# Fitting a minibinder to a RelE-like toxin, swap by swap

A single tryptophan, the only one in the sequence, sits on a helix of our target, a putative RelE-like toxin protein from Escherichia coli. Around it lies a binding site made of helices and a β-strand, where hydrophobic side chains mix with lysines and glutamines.

Target sequence: MRYQVKFREDALKEWQKLDKAIQQQFAKKLKKCCDNPHIPSAKLRGIKDCYKIKLRASGFRLVYQVIDEQLIIAVVAVGKRERSDVYNLASERMR

Starting minibinder, 88 residues: EVTYELAANNGEEEILLDRAALRRLVRRFGRRARRRLRRVLRRARRGNRRVMLTLIDGVLIVMLIQPDPDDPDFVVVEIDIFREDEEQ

Here is the predicted structure of the unmutated complex.
């Protein structure tokens, strides 16, 4: 509604590998973030303007960047929290 | 042209929808939601976008996907949500 959603191509590939139930949970949360993507408790340290969406039961995380000038939420990585792989991947992609 | 995917209620299978299956899917929804859903699907056809559909527990997520003309590393995604119990 307010913010447009973009996916980095490699993040879309990660999304497509998710179980459909997990995809649906993230899609609902992303839709809600489009109204107000600045959620202080979800903000990541060390990666500029990035936030996390977490699915507690499954352990999956999604990292998005907010680009206010263009009203864009850009999904940069999707993956499991284990060994911080998704956050490392997001940090690497944001360089 | 436009590609459709539908996850079954329990998420066990992926189905490519033909037009008849899409019509059956649309008829699961009340009048207001059907009108909205038809508009989204028409927009996707006009724009020749990829469409991903997931239907689980009476909630349909529609994702319309197209290349980002400004950045080849990205795609633009529209997300629309429809509920079967959303009413008339």
């Amino acid at each position: 509604m307010r913010y447009q959603v973009k996916f980095r191509e490699d993040a879309l590939k990660e999304w497509q590998k998710l179980d459909k139930a997990i995809q649906q949970q993230f899609a609902k949360k992303l839709k809600k973030c489009c109204d107000n993507p600045h959620i202080p408790s979800a903000k990541l340290r060390g990666i500029k303007d990035c936030y996390k969406i977490k699915l507690r039961a499954s352990g999956f995380r999604l990292v998005y960047q907010v680009i206010d000038e263009q009203l864009i939420i850009a999904v940069v990585a999707v993956g499991k929290r284990e060994r911080s792989d998704v956050y490392n991947l997001a940090s690497e992609r944001m360089r | 042209e436009v590609t459709y995917e539908l996850a079954a209620n329990n998420g066990e299978e992926e189905i490519l929808l033909d037009r008849a299956a899409l019509r059956r899917l649309v008829r699961r929804f009340g009048r207001r939601a059907r009108r909205r859903l038809r508009r989204v699907l028409r927009r996707a056809r006009r724009g020749n976008r990829r469409v991903m559909l997931t239907l689980i527990d009476g909630v349909l997520i529609v994702m319309l996907i197209q290349p980002d003309p400004d950045d080849p590393d990205f795609v633009v995604v529209e997300i629309d949500i429809f509920r079967e119990d959303e009413e008339q």

All structures and outcomes here come from computation, not from experiment. Each mutant is built on and compared with the reference, the best design so far. Swaps are always in the binder, and target residues are labelled as such.

## 1. L16E/T54M/F74W/V76I

Is binding preserved in the L16E/T54M/F74W/V76I mutant?

Prediction: Yes, essentially preserved, so the reference stays.

On binder strand 4, F74 rests against target F7 and R8, and the larger W74 also reaches target K6 and A74. I76 keeps valine's partners. On strand 2, M54 trades threonine's contact with target K20 and hydrogen bonds to target Q24 for packing against target Q23. Position 16 is off the interface. Gains and losses may cancel.

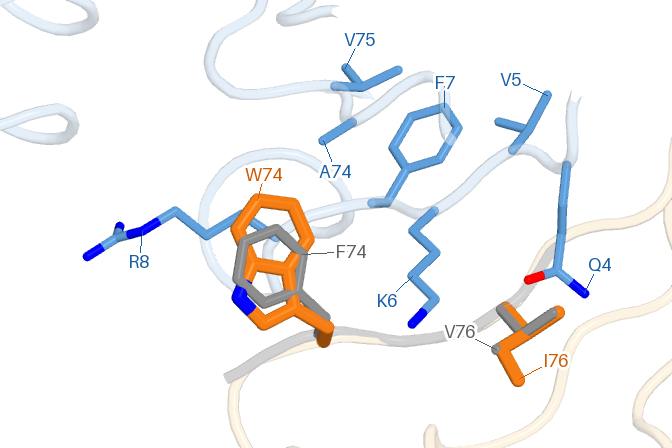
F74W and V76I beside target Q4 to R8, with old side chains gray, new ones orange and target residues blue. Dashes in these pictures mark polar contacts in a single prediction; some don't hold up in repeat predictions, and the text doesn't count them.

## 2. E14F/V77W

Does E14F/V77W give the target a stronger partner than the reference?

Prediction: No, a far weaker one.

V77 forms a backbone hydrogen bond with target V5 and touches target F7. Tryptophan keeps both and extends to target W15, A27 and L30, but binder I79 loses target L30, which suggests crowding. F14 also gives up a loop contact with target K20, so the blame may be shared.

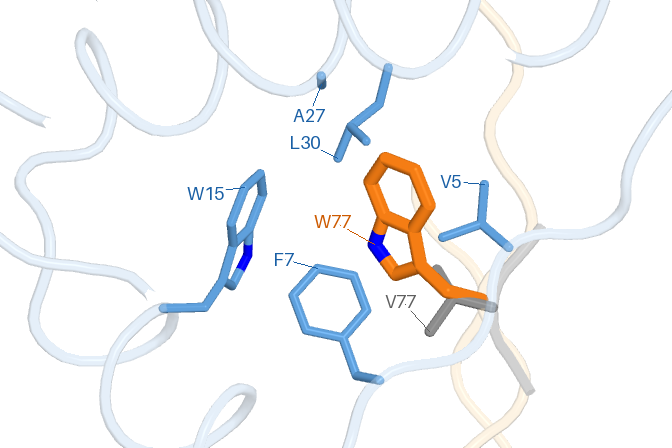
V77W among target V5, F7, W15, A27 and L30.

## 3. L6F/T54M/F74W/V76I

Should L6F/T54M/F74W/V76I go into affinity maturation?

Prediction: Optional; binding seems unaffected, and the reference stands.

Neither leucine nor phenylalanine at position 6 makes steady contact. The other swaps behave as in mutant 1: W74 covers more surface, while M54 loses the hydrogen bonds to target Q24.

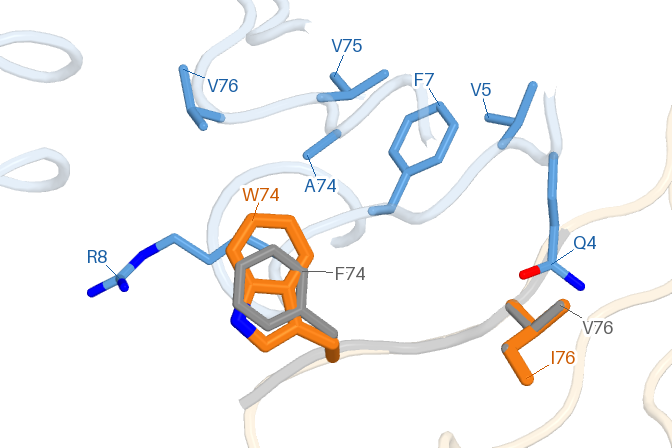
F74W and V76I near target Q4, F7, R8 and A74.

## 4. D73G/F74W

Does binding survive D73G/F74W?

Prediction: Yes, essentially unchanged, so neither swap is kept here.

Loop position 73 bonds to target E9 backbone to backbone, which glycine can do as well as aspartate. W74 spreads out again, but even with T54 in place its wider reach brings no clear benefit.

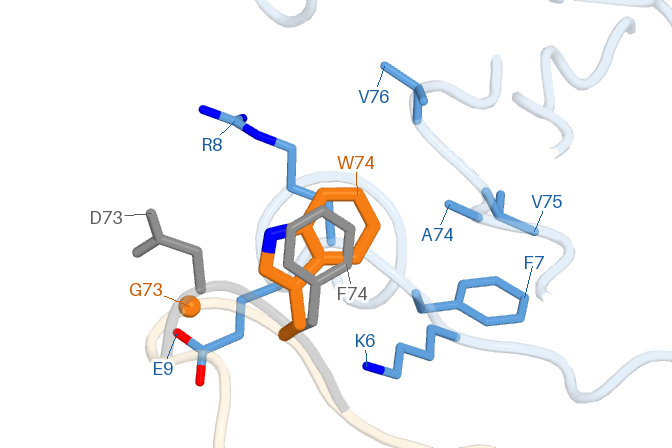
F74W and D73G alongside target K6 to E9.

## 5. I61V/F74W

Would I61V/F74W make a stronger partner for the target?

Prediction: No, an equivalent one.

On strand 3, I61 lies against target Q24 and A27. Valine, one carbon smaller, holds only target Q24, while binder I79 picks up target A27 and perhaps compensates. W74 makes its usual contacts.

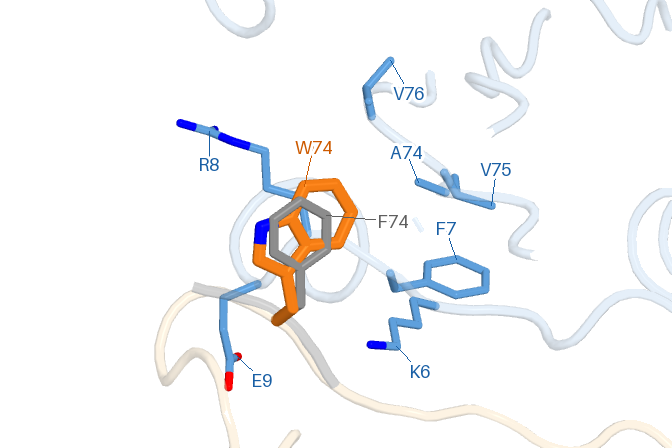
F74W with target K6, F7, R8 and A74.

## 6. E5F/E14Y/M52N/I61H

Does E5F/E14Y/M52N/I61H belong in affinity maturation?

Prediction: Optional; binding looks about the same, and the reference holds.

H61 keeps target Q24 but leaves target A27, which binder I79 again covers. Y14 loses target K20, and F5 and N52 only graze the surface. These positions seem fairly forgiving.

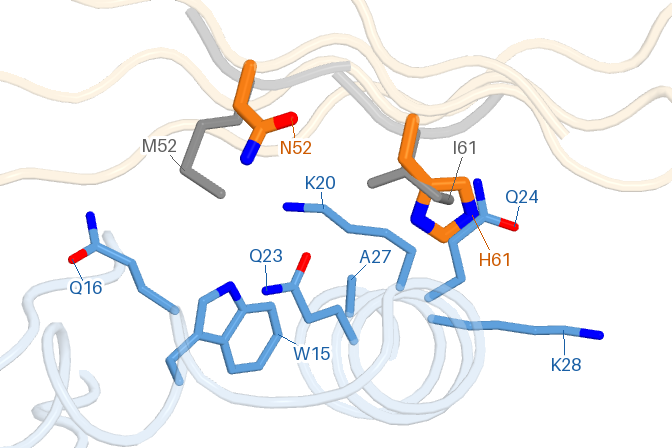
I61H and M52N near target K20, Q23, Q24 and A27.

## 7. A7Y/D73G/F74W/V76I

Is binding preserved with A7Y/D73G/F74W/V76I?

Prediction: Preserved and slightly improved. This becomes the reference.

W74 makes its broad contact, G73 keeps the backbone bond to target E9, and binder D71 gains a salt bridge with target K6. Against that, Y7 loses alanine's contact with target K20, I76 only brushes the target strand, and binder T54 drops a hydrogen bond to target Q24. The salt bridge may help, but no single swap can take the credit.

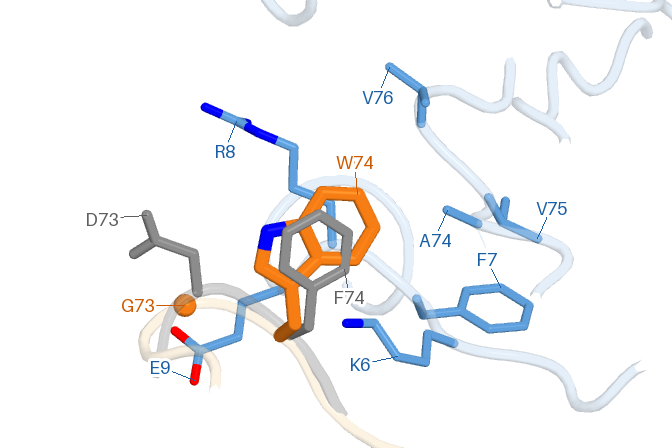
F74W and D73G beside target K6, F7, R8 and E9.

## 8. A33N/V59L/G73D/W74E

Does A33N/V59L/G73D/W74E offer the target a stronger partner?

Prediction: No, a much weaker one.

E74 forms a salt bridge with target K6 but abandons target F7, R8 and A74, and binder D71 loses its own bridge. L59 trades a backbone hydrogen bond to target Q24 for packing. D73 keeps its backbone bond, and N33 makes no steady contact. A likely reading is that a charge pair cannot replace the nonpolar surface at position 74.

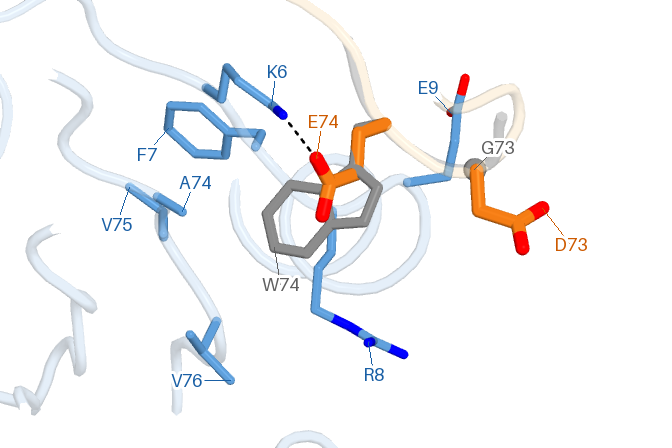
W74E and G73D with target K6 to E9 and A74.

## 9. I61V/G73D

Should I61V/G73D advance to affinity maturation?

Prediction: Optional; binding seems unchanged, as is the reference.

This time V61 reaches both target Q24 and A27, just as isoleucine does. D73 retains the bond to target E9, as expected for a contact that needs only backbone.

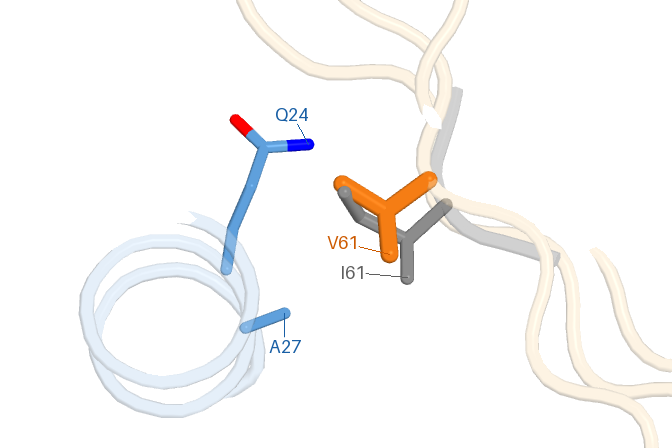
I61V facing target Q24 and A27.

## 10. E5K/R50L/D71Q/V77W

Does binding hold up under E5K/R50L/D71Q/V77W?

Prediction: No, it's reduced.

W77 again reaches target W15, A27 and L30, and its neighbours lose out: binder M63, I65 and V75 stop packing against target W15, L12 and F7, respectively. The big ring may displace more than it adds. Q71 also turns the salt bridge with target K6 into a hydrogen bond, while K5 and L50 lose only marginal contacts.

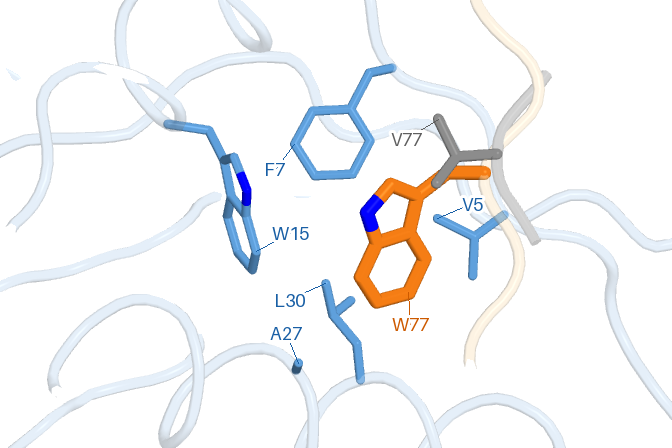
V77W surrounded by target V5, F7, W15, A27 and L30.

## 11. T54D/I65V/V77Y/I81V

Is T54D/I65V/V77Y/I81V a stronger partner than the reference?

Prediction: No, a far weaker one.

The binder cannot be placed reliably on the target, so there are no new contacts to explain the result. In the reference, these positions touch target K20, L12, F7, K28 and K31, spanning the site. Another aromatic at 77 is one suspect among several.

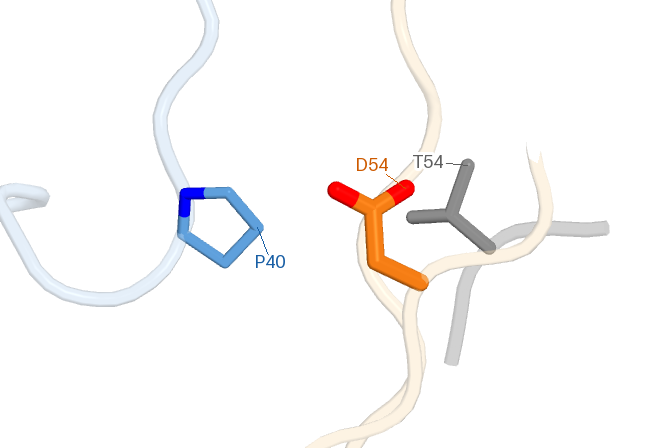
T54D with target P40, the old binder laid onto the new pose.

## 12. E14P/M52Q/T54I/I61V

Is E14P/M52Q/T54I/I61V worth taking into affinity maturation?

Prediction: Yes; it seems to boost binding, and becomes the reference.

I54 keeps threonine's packing against target K20 and restores a backbone hydrogen bond to target Q24. Isoleucine is β-branched like threonine, which suits a strand, and may better match the hydrocarbon stem of lysine. V61 keeps its partners, Q52 lets go of target Q16, and P14 has no steady contact. T54I is a plausible contributor, though it is not tested alone.

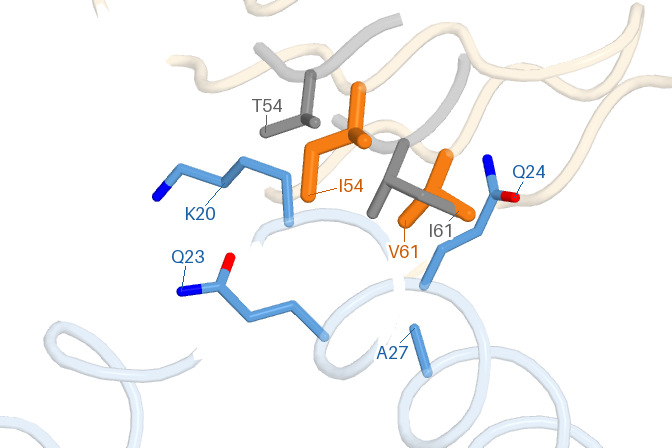
T54I and I61V against target K20, Q23, Q24 and A27.

## 13. D68E/W74I/V75K/V77A

Is binding preserved in the D68E/W74I/V75K/V77A mutant?

Prediction: No, it's sharply reduced.

The binder shifts, and the backbone bonds from positions 73, 75 and 77 to target E9, F7 and V5 disappear. Lysine and alanine favor strands less than valine does, and K75 puts a charge where valine met target L12, so these swaps may undo the pairing. E68 loses the salt bridge with target K6, whereas I74 keeps tryptophan's partners.

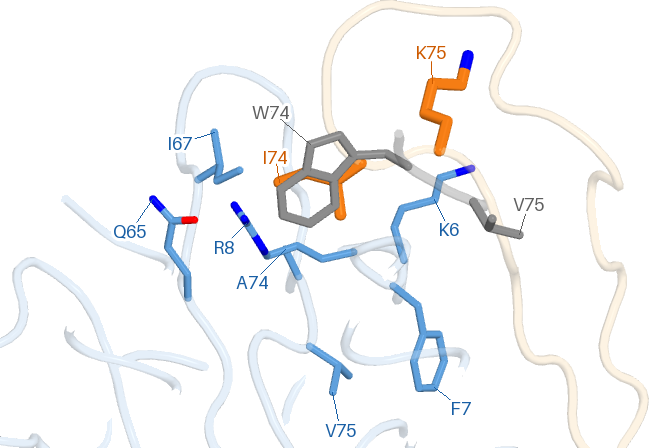
W74I and V75K near target K6, F7, R8 and A74.

## 14. E12V/I54W/G73E/V77F

Does E12V/I54W/G73E/V77F give the target a stronger partner?

Prediction: No, a far weaker one.

W54 moves from target K20 to target Q23 and Q24, losing its backbone hydrogen bond. F77 adds packing against target V5 and L12, but binder I79 loses target A27. E73 keeps its backbone bond, and V12 removes a like charge near target D19. Excess bulk at 54, 77 or both is the likeliest cause.

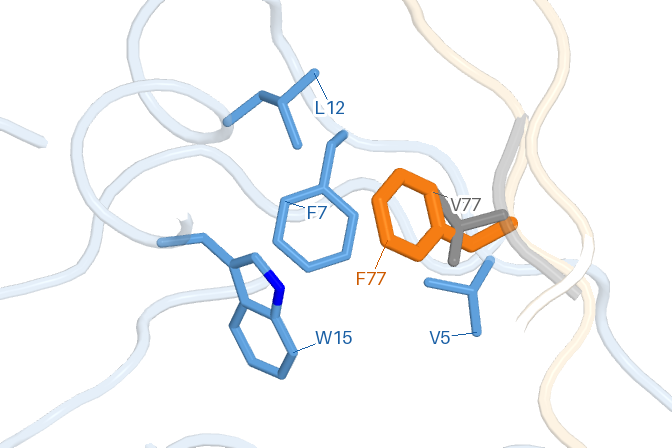
V77F among target V5, F7, L12 and W15.

## 15. R19E/M63L

Should R19E/M63L go into affinity maturation?

Prediction: Yes; it seems to boost binding slightly, and becomes the reference.

Position 19, on binder helix 1, has no steady contact before or after. On strand 3, M63 rests against target W15, whereas L63 only skims it. Binder I79 gains packing against target K31, but the contacts do not clearly explain the improvement.

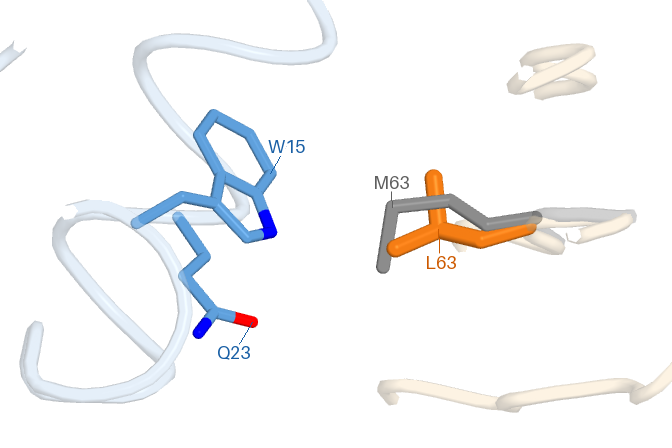
M63L beside target W15 and Q23.

## 16. G11D/W74M/I76Q/V77M

Does G11D/W74M/I76Q/V77M preserve binding?

Prediction: Yes, essentially, so the reference stays.

M77 keeps its backbone bond and target F7 contact while reaching target W15, so a flexible chain may fit where rigid rings do not. M74 loses target A74 but still covers target K6, F7 and R8. Q76 loses target Q4, and D11, like glycine, only grazes target K20.

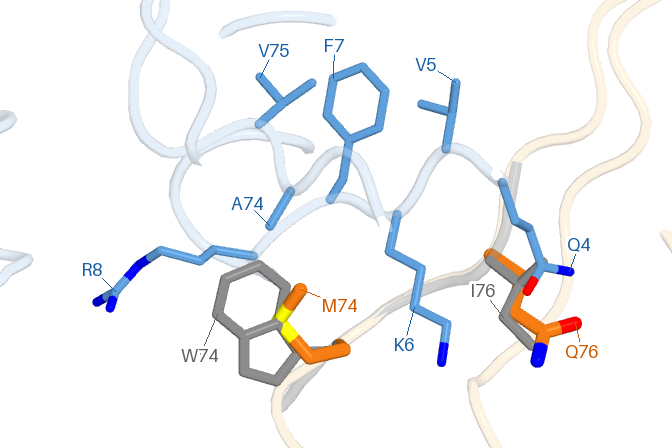
W74M and I76Q along target Q4 to R8 and A74.

## The best design

Mutant 15 ranks highest, carrying A7Y/E14P/R19E/M52Q/T54I/I61V/M63L/D73G/F74W/V76I. It is predicted to bind far better than the start, with a confidently modelled interface.

Final sequence: EVTYELYANNGEEPILLDEAALRRLVRRFGRRARRRLRRVLRRARRGNRRVQLILIDGVLVVLLIQPDPDDPGWVIVEIDIFREDEEQ

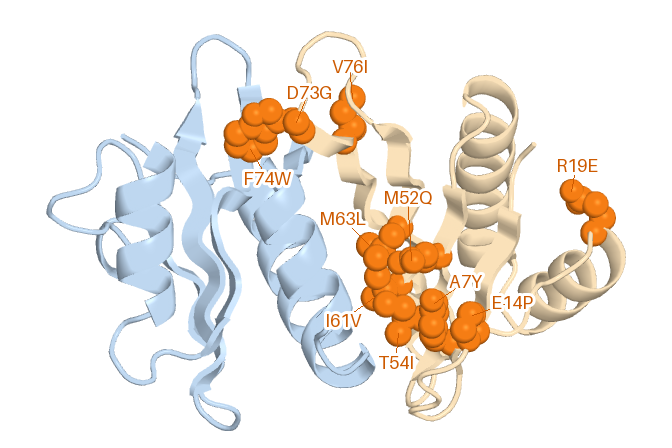
The final complex, with the target pale blue, the binder pale orange and side chains that differ from the start as orange spheres.

## What this target wants

The predictions favor a binder that pairs with the target's strand, with binder positions 73, 75 and 77 bonding through the backbone to target E9, F7 and V5. Valine suits 75 and 77, and methionine appears tolerated at 77. Position 74 prefers a sizeable nonpolar side chain lying across target F7 and R8.

Against the target helix, they favor branched aliphatic residues: binder I54, I56, V59 and V61 across target K20 to A27, and binder I79 and I81 across target A27 to K31. Acidic residues complete the rim, binder D68 and D71 pairing with target K6 and binder D80 with target K31.

They argue against aromatics at 77, glutamate at 74, aspartate or tryptophan at 54, and lysine at 75 together with alanine at 77. Each warning comes from combined swaps, and the one against aromatics at 77 recurs most often. Touching more of the target does not by itself improve predicted binding.